Engineer: Which surface does the binder cover? The target is a viral leucine-rich repeat domain, and the binder is a 67-residue minibinder.

Target: MSIDLSRGVRVSRTKTNEITSDIPLSSIGASYTHIKSLGKSISYETNRIVMYHSMLESLEGFENAKYIEHAFVGFNRIYNFRPEDKSIRVGVLDLAGNPISKLENAPICKELIVSSTLITSLEGLPEGIEIIRCGHSTHLKSLQGCPKSVKLIEVSCAPNLVIDEIHLPESLEELISE

Starting binder: RYSDYGFSDEEEVERQAKKAGKIVKKARKELGVDSDDDEDDIADVLISRGNLSLEFAKDMVKEFLKQ

Backbone model:
Amino acid sequence: MSIDLSRGVRVSRTKTNEITSDIPLSSIGASYTHIKSLGKSISYETNRIVMYHSMLESLEGFENAKYIEHAFVGFNRIYNFRPEDKSIRVGVLDLAGNPISKLENAPICKELIVSSTLITSLEGLPEGIEIIRCGHSTHLKSLQGCPKSVKLIEVSCAPNLVIDEIHLPESLEELISE
Amino acid sequence: RYSDYGFSDEEEVERQAKKAGKIVKKARKELGVDSDDDEDDIADVLISRGNLSLEFAKDMVKEFLKQ
Repeated sequence: MSIDLSRGVRVSRTKTNEITSDIPLSSIGASYTHIKSLGKSISYETNRIVMYHSMLESLEGFENAKYIEHAFVGFNRIYNFRPEDKSIRVGVLDLAGNPISKLENAPICKELIVSSTLITSLEGLPEGIEIIRCGHSTHLKSLQGCPKSVKLIEVSCAPNLVIDEIHLPESLEELISE
Repeated sequence: RYSDYGFSDEEEVERQAKKAGKIVKKARKELGVDSDDDEDDIADVLISRGNLSLEFAKDMVKEFLKQ
């Protein structure tokens, strides 16, 4: 019934530029593809998306899902978030290596990975996030905007960052730097 | 070999290898993979979540998948 995409796309550098399926997909694995948008491939029950090193330009279609437990979309071409992205709900959202500089409209998630991105601060992030990883984000200058819900921040290899305690939430349990 | 990975000494390699092992174990569950064909995705998780170099991530995936 559903396509097991983890096996079909995970290790290959296929030239596939779209996923076609007449049935709802609970899991989508499309790393190292030419796909620019998942759109209608994402259904209400889709709970896992693994799509490293592809050509995604946005999270279009992710709002179709009720809740995505794991959305691993690192090393794509995502520049910013659409207004619709505010309705996206994710457990772990991995956006590492995307050219994101502004976080307005970001999905609500429990763990956000924005390592190796172009962010300069955490402004724009929604509440509810518990873990933020932003290592190797060389443009990061402050943690201003850090949601009050955050319990763990990781900022390794951020040479321009000045950590000011006034930007740290009271709930913070761990700050990893280096 | 530690300097090839960008680490300061062999003790750092051991600490990072321990961390990588925990991430690999969790990533295999999160990615829904159970075969050798998933090595690239696991390495990418190590790079993104573990802040590890590409070379170290690839080596750790190979070591942990050998069993």

Analyst: It covers a row of strands and their neighboring loops, mostly with its second helix. The target offers Val50, Tyr52, Phe72 and Phe75 for nonpolar contact, flanked by charged residues such as Arg13 and Asp94. All structures and binding effects here are computed, and none has been tested experimentally.

Engineer: The first round changes the binder's aspartate 44 to asparagine and asparagine 51 to serine. Asp44, in helix 2, hydrogen-bonds to target Tyr32 and His53 and rests against Tyr52 and Phe75. Asn51, in the following loop, meets target His136 and hydrogen-bonds to Glu154.

Analyst: The pair is predicted to bind better and becomes the baseline. Asn44 keeps the hydrogen bonds but leaves Phe75, while Ser51 only grazes the target. A neutral amide may be easier to bury among aromatic rings, though either change could be responsible.

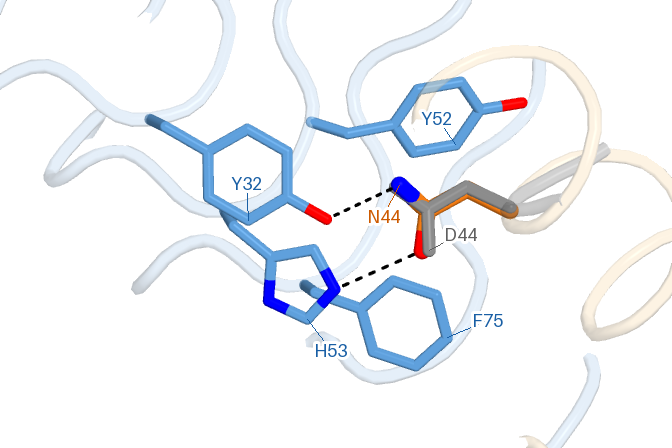
Aspartate 44 to asparagine beside Tyr32, Tyr52, His53 and Phe75, with the old side chain gray, the new one orange and target residues blue. These views use one predicted model apiece and draw its polar contacts as dashes; the description keeps to bonds found in a majority of the models.

Engineer: Next come leucine 31 to isoleucine and serine 48 to tyrosine. Leu31, in helix 1, lies against target Val50 and Phe72. Ser48, in helix 2, hydrogen-bonds to target Asp94 and, through backbone, Ser115.

Analyst: These are predicted to weaken binding greatly, and no reliable pose emerges. Tyrosine may be too large for serine's spot, but its effect is not isolated.

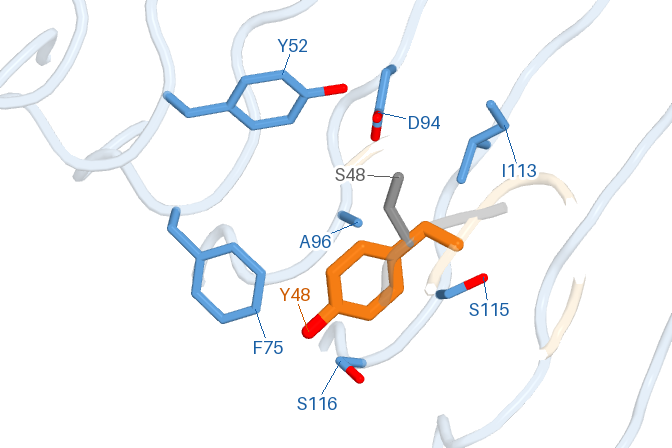
Serine 48 to tyrosine near target Asp94, Ala96 and Ser115.

Engineer: What about leucine 31 to tyrosine, aspartate 40 to glutamine and asparagine 44 to threonine? Besides the Leu31 and Asn44 contacts, this involves helix 2's Asp40, which forms a salt bridge with target Arg13 and touches Tyr32.

Analyst: That design is predicted to bind far worse, with its placement uncertain. Glutamine lacks the charge for that bridge, and threonine may not reach asparagine's partners.

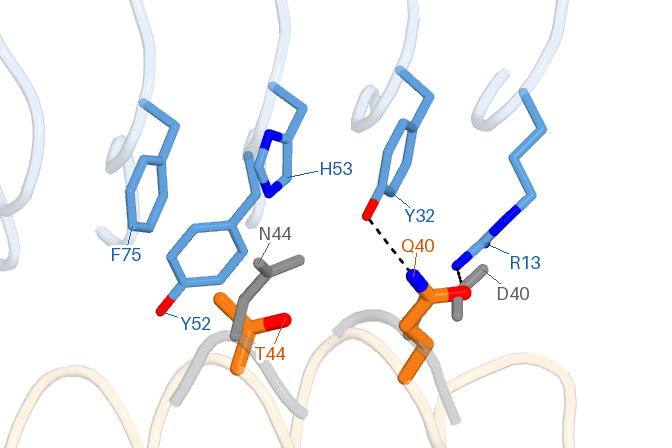
Asparagine 44 to threonine and aspartate 40 to glutamine near target Arg13, Tyr32 and His53.

Engineer: Now aspartate 40 to isoleucine, asparagine 44 to valine and arginine 49 to glutamate. The first two flank target Tyr32. Arg49, in helix 2, pairs with target Glu111 and lies along Ile113 and the like-charged Arg133.

Analyst: Again the variant is predicted to bind much worse, without a dependable pose. Isoleucine and valine cannot replace polar side-chain bonds, and glutamate could repel Glu111.

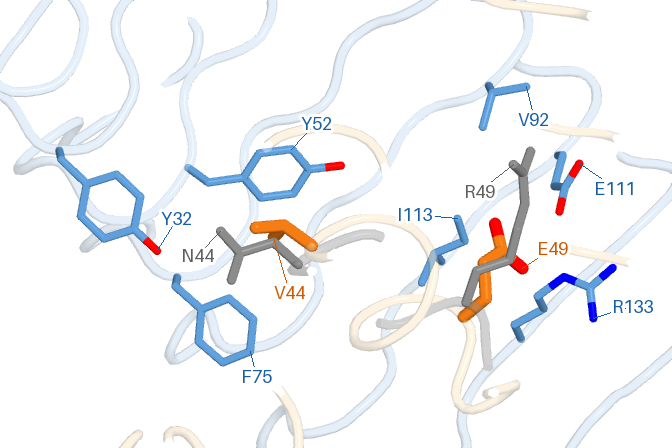
Arginine 49 to glutamate and asparagine 44 to valine near target Tyr32, Glu111 and Arg133.

Engineer: Take glycine 32 to alanine, asparagine 44 to aspartate and serine 51 to asparagine. Gly32, in a loop, skims target Leu5 and Arg48, Asn44 bonds to Tyr32 and His53, and Ser51 brushes the His136 area.

Analyst: The set is predicted to weaken binding. Ala32 meets target Ile3 and Arg48, and the restored residues recover their original contacts. This fits the first round's preference, although alanine could contribute.

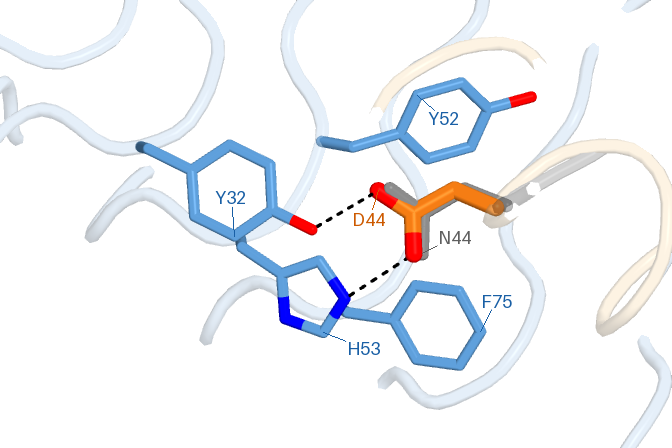
Asparagine 44 to aspartate beside target Tyr32, Tyr52, His53 and Phe75.

Engineer: And glycine 21 to lysine, asparagine 44 to alanine and arginine 49 to glutamine? Gly21, in helix 1, has no lasting target contact. The others engage target His53 and Glu111, respectively.

Analyst: It is predicted to bind far worse, and its position is unresolved. Giving up hydrogen bonds and a salt bridge together is a plausible cause.

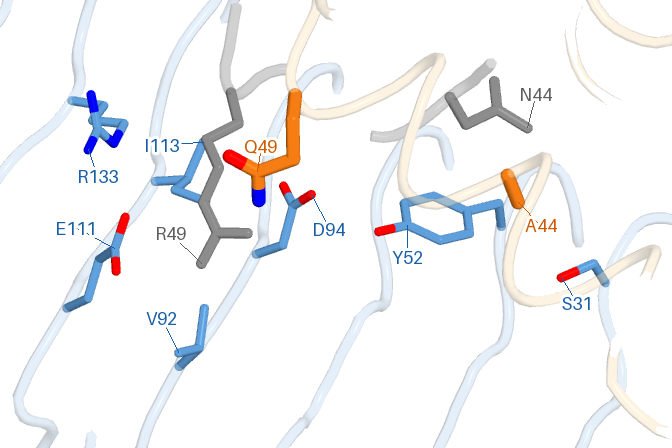
Arginine 49 to glutamine and asparagine 44 to alanine near target Tyr52, Glu111 and Arg133.

Engineer: Consider leucine 31 to histidine, serine 48 to threonine and serine 51 to alanine. The old residues meet target Val50 and Phe72, bond to Asp94, and graze His136, respectively.

Analyst: Together they are predicted to weaken binding sharply. The binder shifts, with His31 only brushing target Phe72 and Arg133, and Ala51 disengaged. Thr48 still bonds to Asp94 but loses Ser115. Polar histidine may be a poor match for leucine's nonpolar patch.

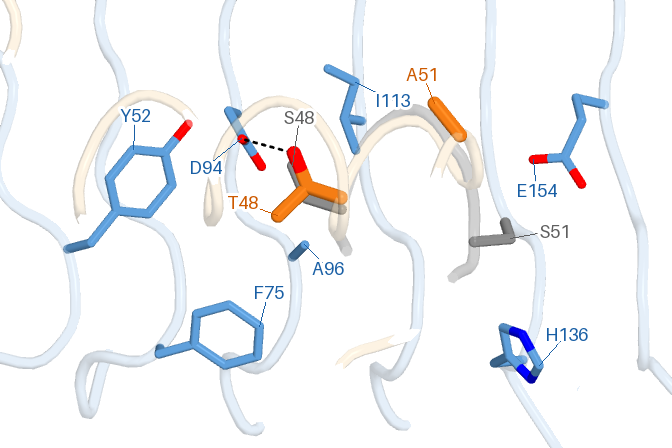
Serine 48 to threonine and serine 51 to alanine near target Asp94, Ala96 and His136.

Engineer: Then valine 45 to leucine, isoleucine 47 to methionine and glutamate 63 to lysine. In helix 2, Val45 touches target Tyr52 and Phe72, and Ile47 just reaches Phe75. Glu63, in helix 3, has no regular partner on the target.

Analyst: This one is predicted to bind better, so it is the new baseline. Leu45 keeps Phe72 but leaves Tyr52, Met47 settles against Phe75, and binder Asn44 regains that ring. Lys63 stays unengaged. Fuller coverage of Phe75 may explain the gain.

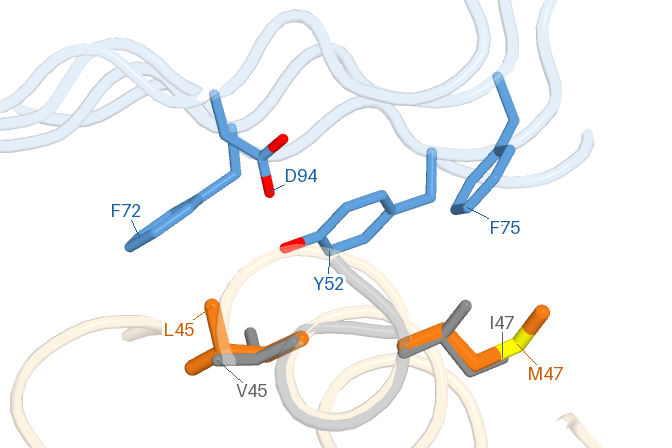
Valine 45 to leucine and isoleucine 47 to methionine near target Tyr52, Phe72 and Phe75.

Engineer: How about serine 8 to lysine, glutamine 16 to asparagine and leucine 54 to lysine? Gln16, in helix 1, grazes target Glu178. Ser8, in a loop, and Leu54, in helix 3, make no persistent target contact.

Analyst: These are predicted to strengthen binding and carry forward. None of the new residues holds the target, so contacts do not explain it.

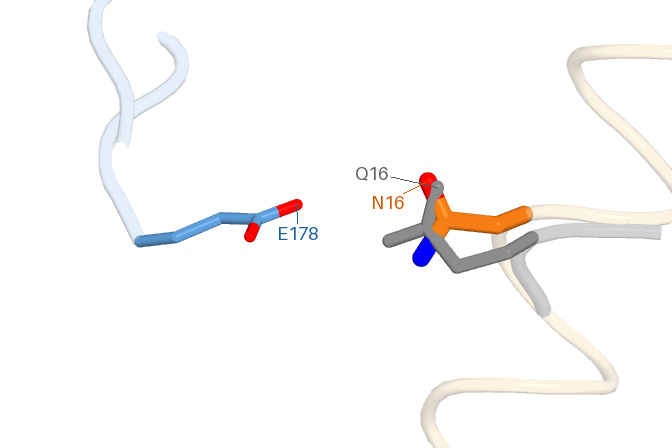
Glutamine 16 to asparagine near target Glu178.

Engineer: Next, aspartate 41 to methionine and serine 48 to tyrosine. Asp41, in helix 2, hydrogen-bonds to target Ser31 and touches Val50 and Tyr52. Ser48 bonds to target Asp94.

Analyst: The pair is predicted to bind much worse, with no convincing pose. Tyrosine may again crowd its site, and methionine gives up aspartate's polar group.

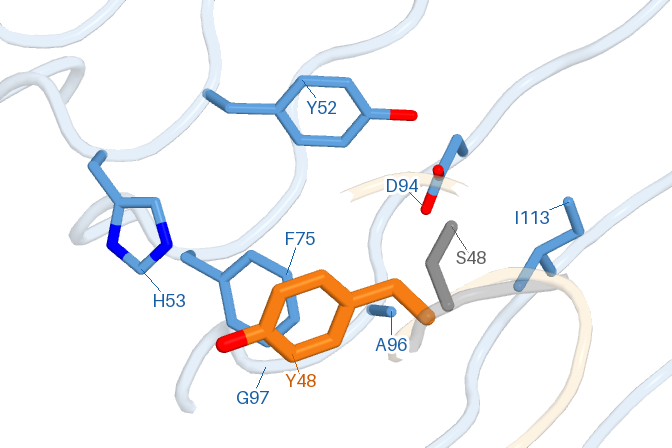
Serine 48 to tyrosine near target Phe75, Asp94 and Ala96, with the variant overlaid on the baseline pose.

Engineer: What of leucine 31 to serine and asparagine 44 to glycine? Leu31 covers target Val50 and Phe72, while Asn44 sits among Tyr32, Tyr52, His53 and Phe75.

Analyst: Shrinking both is predicted to weaken binding severely, leaving the placement unclear. Both patches probably lose cover, and glycine may loosen the helix.

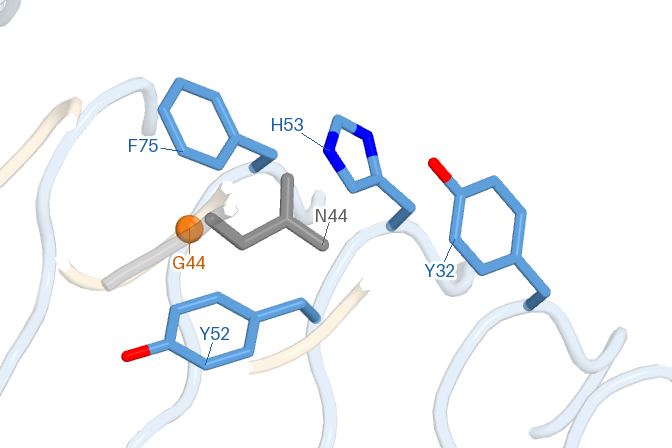
Asparagine 44 to glycine beside target Tyr32, Tyr52, His53 and Phe75.

Engineer: Now glutamate 30 to arginine, leucine 45 to methionine and serine 51 to tyrosine. Glu30, in helix 1, leans on target His70 and Phe72, and Leu45 on Phe72. Ser51 has a backbone hydrogen bond with target His136 in this baseline.

Analyst: The variant is predicted to bind far worse. The pose moves, Arg30 disengages and Tyr51 only skims target Arg133. Met45 reaches Val50, Tyr52 and Phe72, but binder Lys19 loses its salt bridge to target Glu154. The scattered losses may outweigh that local gain.

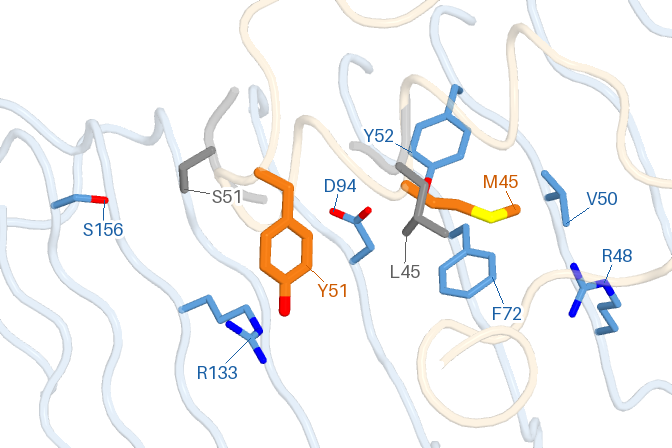
Leucine 45 to methionine and serine 51 to tyrosine near target Tyr52, Phe72 and Arg133.

Engineer: Consider asparagine 44 to tryptophan, serine 48 to lysine and arginine 49 to asparagine. Their current target partners include His53, Asp94 and Glu111, respectively.

Analyst: This is predicted to weaken binding greatly, and no trustworthy pose results. Lysine could in principle pair with Asp94, but it and tryptophan may both be too big here.

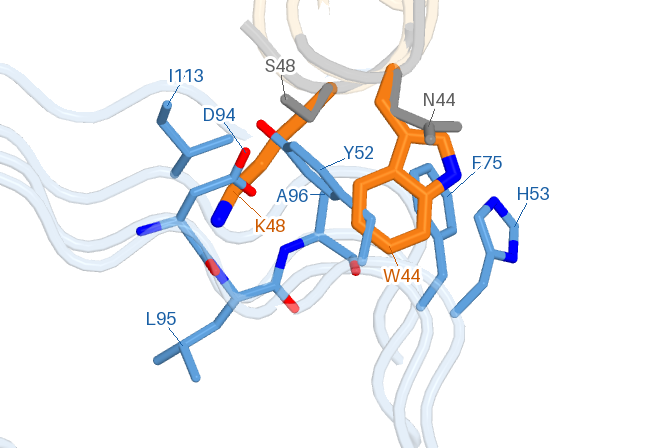
Asparagine 44 to tryptophan and serine 48 to lysine near target His53, Phe75 and Asp94, with the variant overlaid on the baseline pose.

Engineer: And valine 33 to glutamate, leucine 45 to threonine and arginine 49 to serine? Val33, in a loop, brushes target Arg10. Leu45 meets Phe72, and Arg49 pairs with Glu111.

Analyst: That design is predicted to bind much worse. Glu33 finds no partner, Thr45 trades Phe72 for Tyr52, and Ser49 hardly reaches the target. Binder Lys26 picks up Glu111, but Lys19 loses Glu154. The shorter side chains at 45 and 49 probably cover too little.

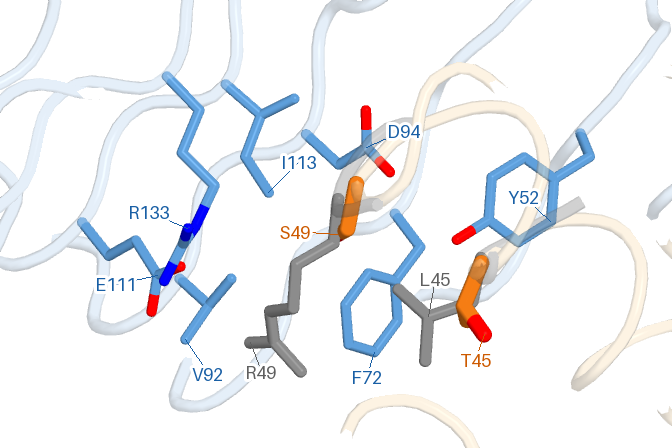
Arginine 49 to serine and leucine 45 to threonine near target Tyr52, Phe72 and Glu111.

Engineer: Then valine 33 to aspartate, methionine 47 to tyrosine and serine 51 to threonine. The old residues graze target Arg10, rest on Phe75 and bond to His136, respectively.

Analyst: They are predicted to weaken binding substantially. Tyr47 touches Phe75 and His136, but Asp33 and Thr51 hold nothing, and the Lys19 bridge disappears. Losing the hold around target His136 and Glu154 may be the cost.

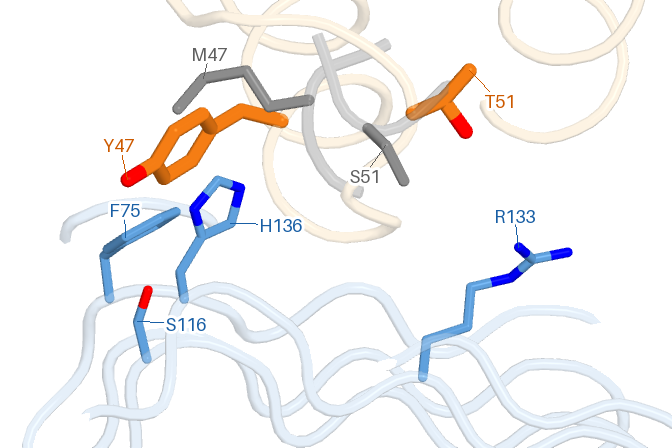
Serine 51 to threonine and methionine 47 to tyrosine near target Phe75 and His136, with the baseline binder overlaid on the new pose.

Engineer: What about glutamate 30 to aspartate, aspartate 40 to asparagine and serine 48 to aspartate? Glu30 lies on target His70 and Phe72, Asp40 pairs with Arg13, and Ser48 bonds to Asp94.

Analyst: It is predicted to bind far worse, with no settled pose. Asparagine forfeits the salt bridge, and an acid at 48 would likely repel Asp94.

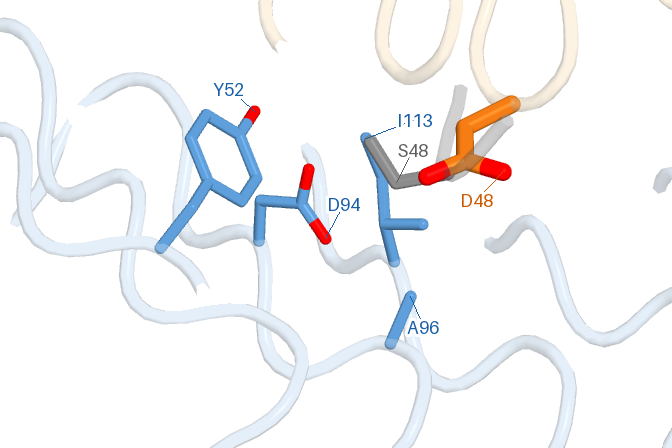
Serine 48 to aspartate near target Tyr52, Asp94 and Ala96.

Engineer: Take lysine 29 to phenylalanine and serine 51 to tryptophan. Lys29, in helix 1, skims target Arg48, and Ser51 bonds to His136.

Analyst: The two are predicted to weaken binding heavily. Neither ring finds a lasting contact, and binder Lys19 and Arg49 lose their salt bridges. Bulk at 51 may disturb this edge of the interface.

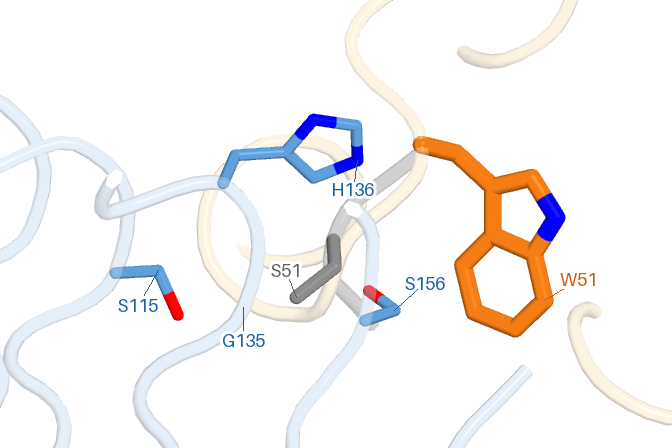
Serine 51 to tryptophan near target Gly135, His136 and Ser156.

Engineer: Next are asparagine 44 to methionine, leucine 45 to methionine and methionine 47 to tyrosine. Asn44 bonds to target Tyr32 and His53, Leu45 touches Phe72, and Met47 touches Phe75.

Analyst: This variant is predicted to bind far worse. The binder shifts, with Met44 against Tyr52 and Phe75, Met45 against Val50, Tyr52 and Phe72, and Tyr47 on Phe75. Asparagine's hydrogen bonds and the Lys19 bridge are gone, and extra nonpolar contact apparently cannot compensate.

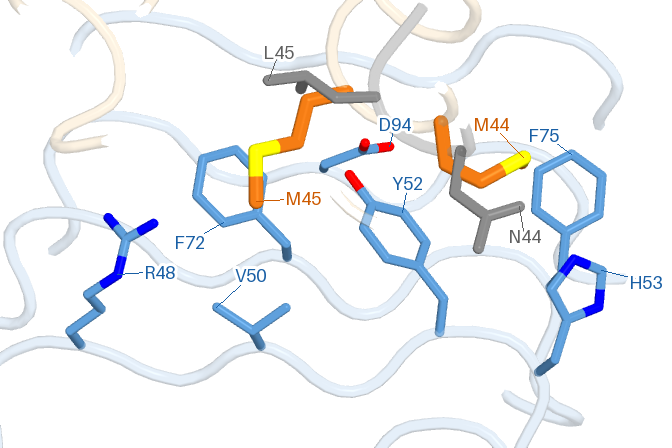
Asparagine 44 to methionine and leucine 45 to methionine near target Tyr52, His53, Phe72 and Phe75.

Engineer: Which design comes out best overall?

Analyst: The baseline from round nine, which also carries the changes from rounds one and eight. It is predicted to bind far better than the start, and its modeled interface is well defined.

Final binder: RYSDYGFKDEEEVERNAKKAGKIVKKARKELGVDSDDDEDDIANLLMSRGSLSKEFAKDMVKKFLKQ

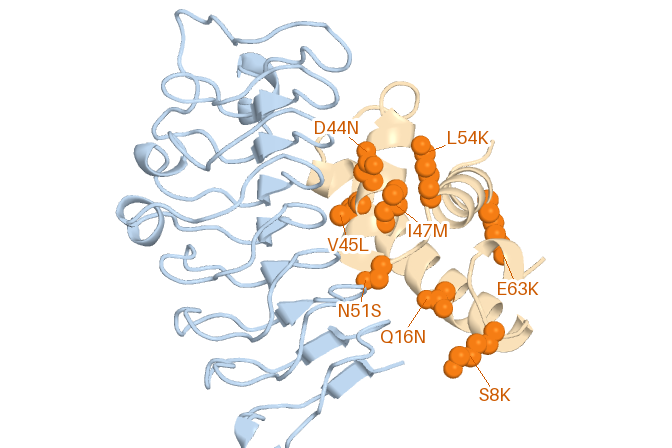
The final complex, with the target pale blue, the binder pale orange and side chains that differ from the start as orange spheres.

Engineer: So what does this target want from a binder?

Analyst: The predictions favor flexible nonpolar side chains over its exposed rings: Leu31 on target Val50 and Phe72, Leu45 on Phe72, and Met47 on Phe75, with Glu30 lying across His70 and Phe72. They also favor compact polar residues: Asp41 for target Ser31, Asn44 for Tyr32 and His53, Ser48 for Asp94, and Ser51 beside His136. Around these, binder Asp40, Arg49 and Lys19 complement target Arg13, Glu111 and Glu154.

They disfavor bulk at 48 or 51, an acid facing Asp94, nonpolar replacements at 44, polar ones at 31, and removing the charges at 40 or 49. Since every round combines changes, each single-position preference remains an inference.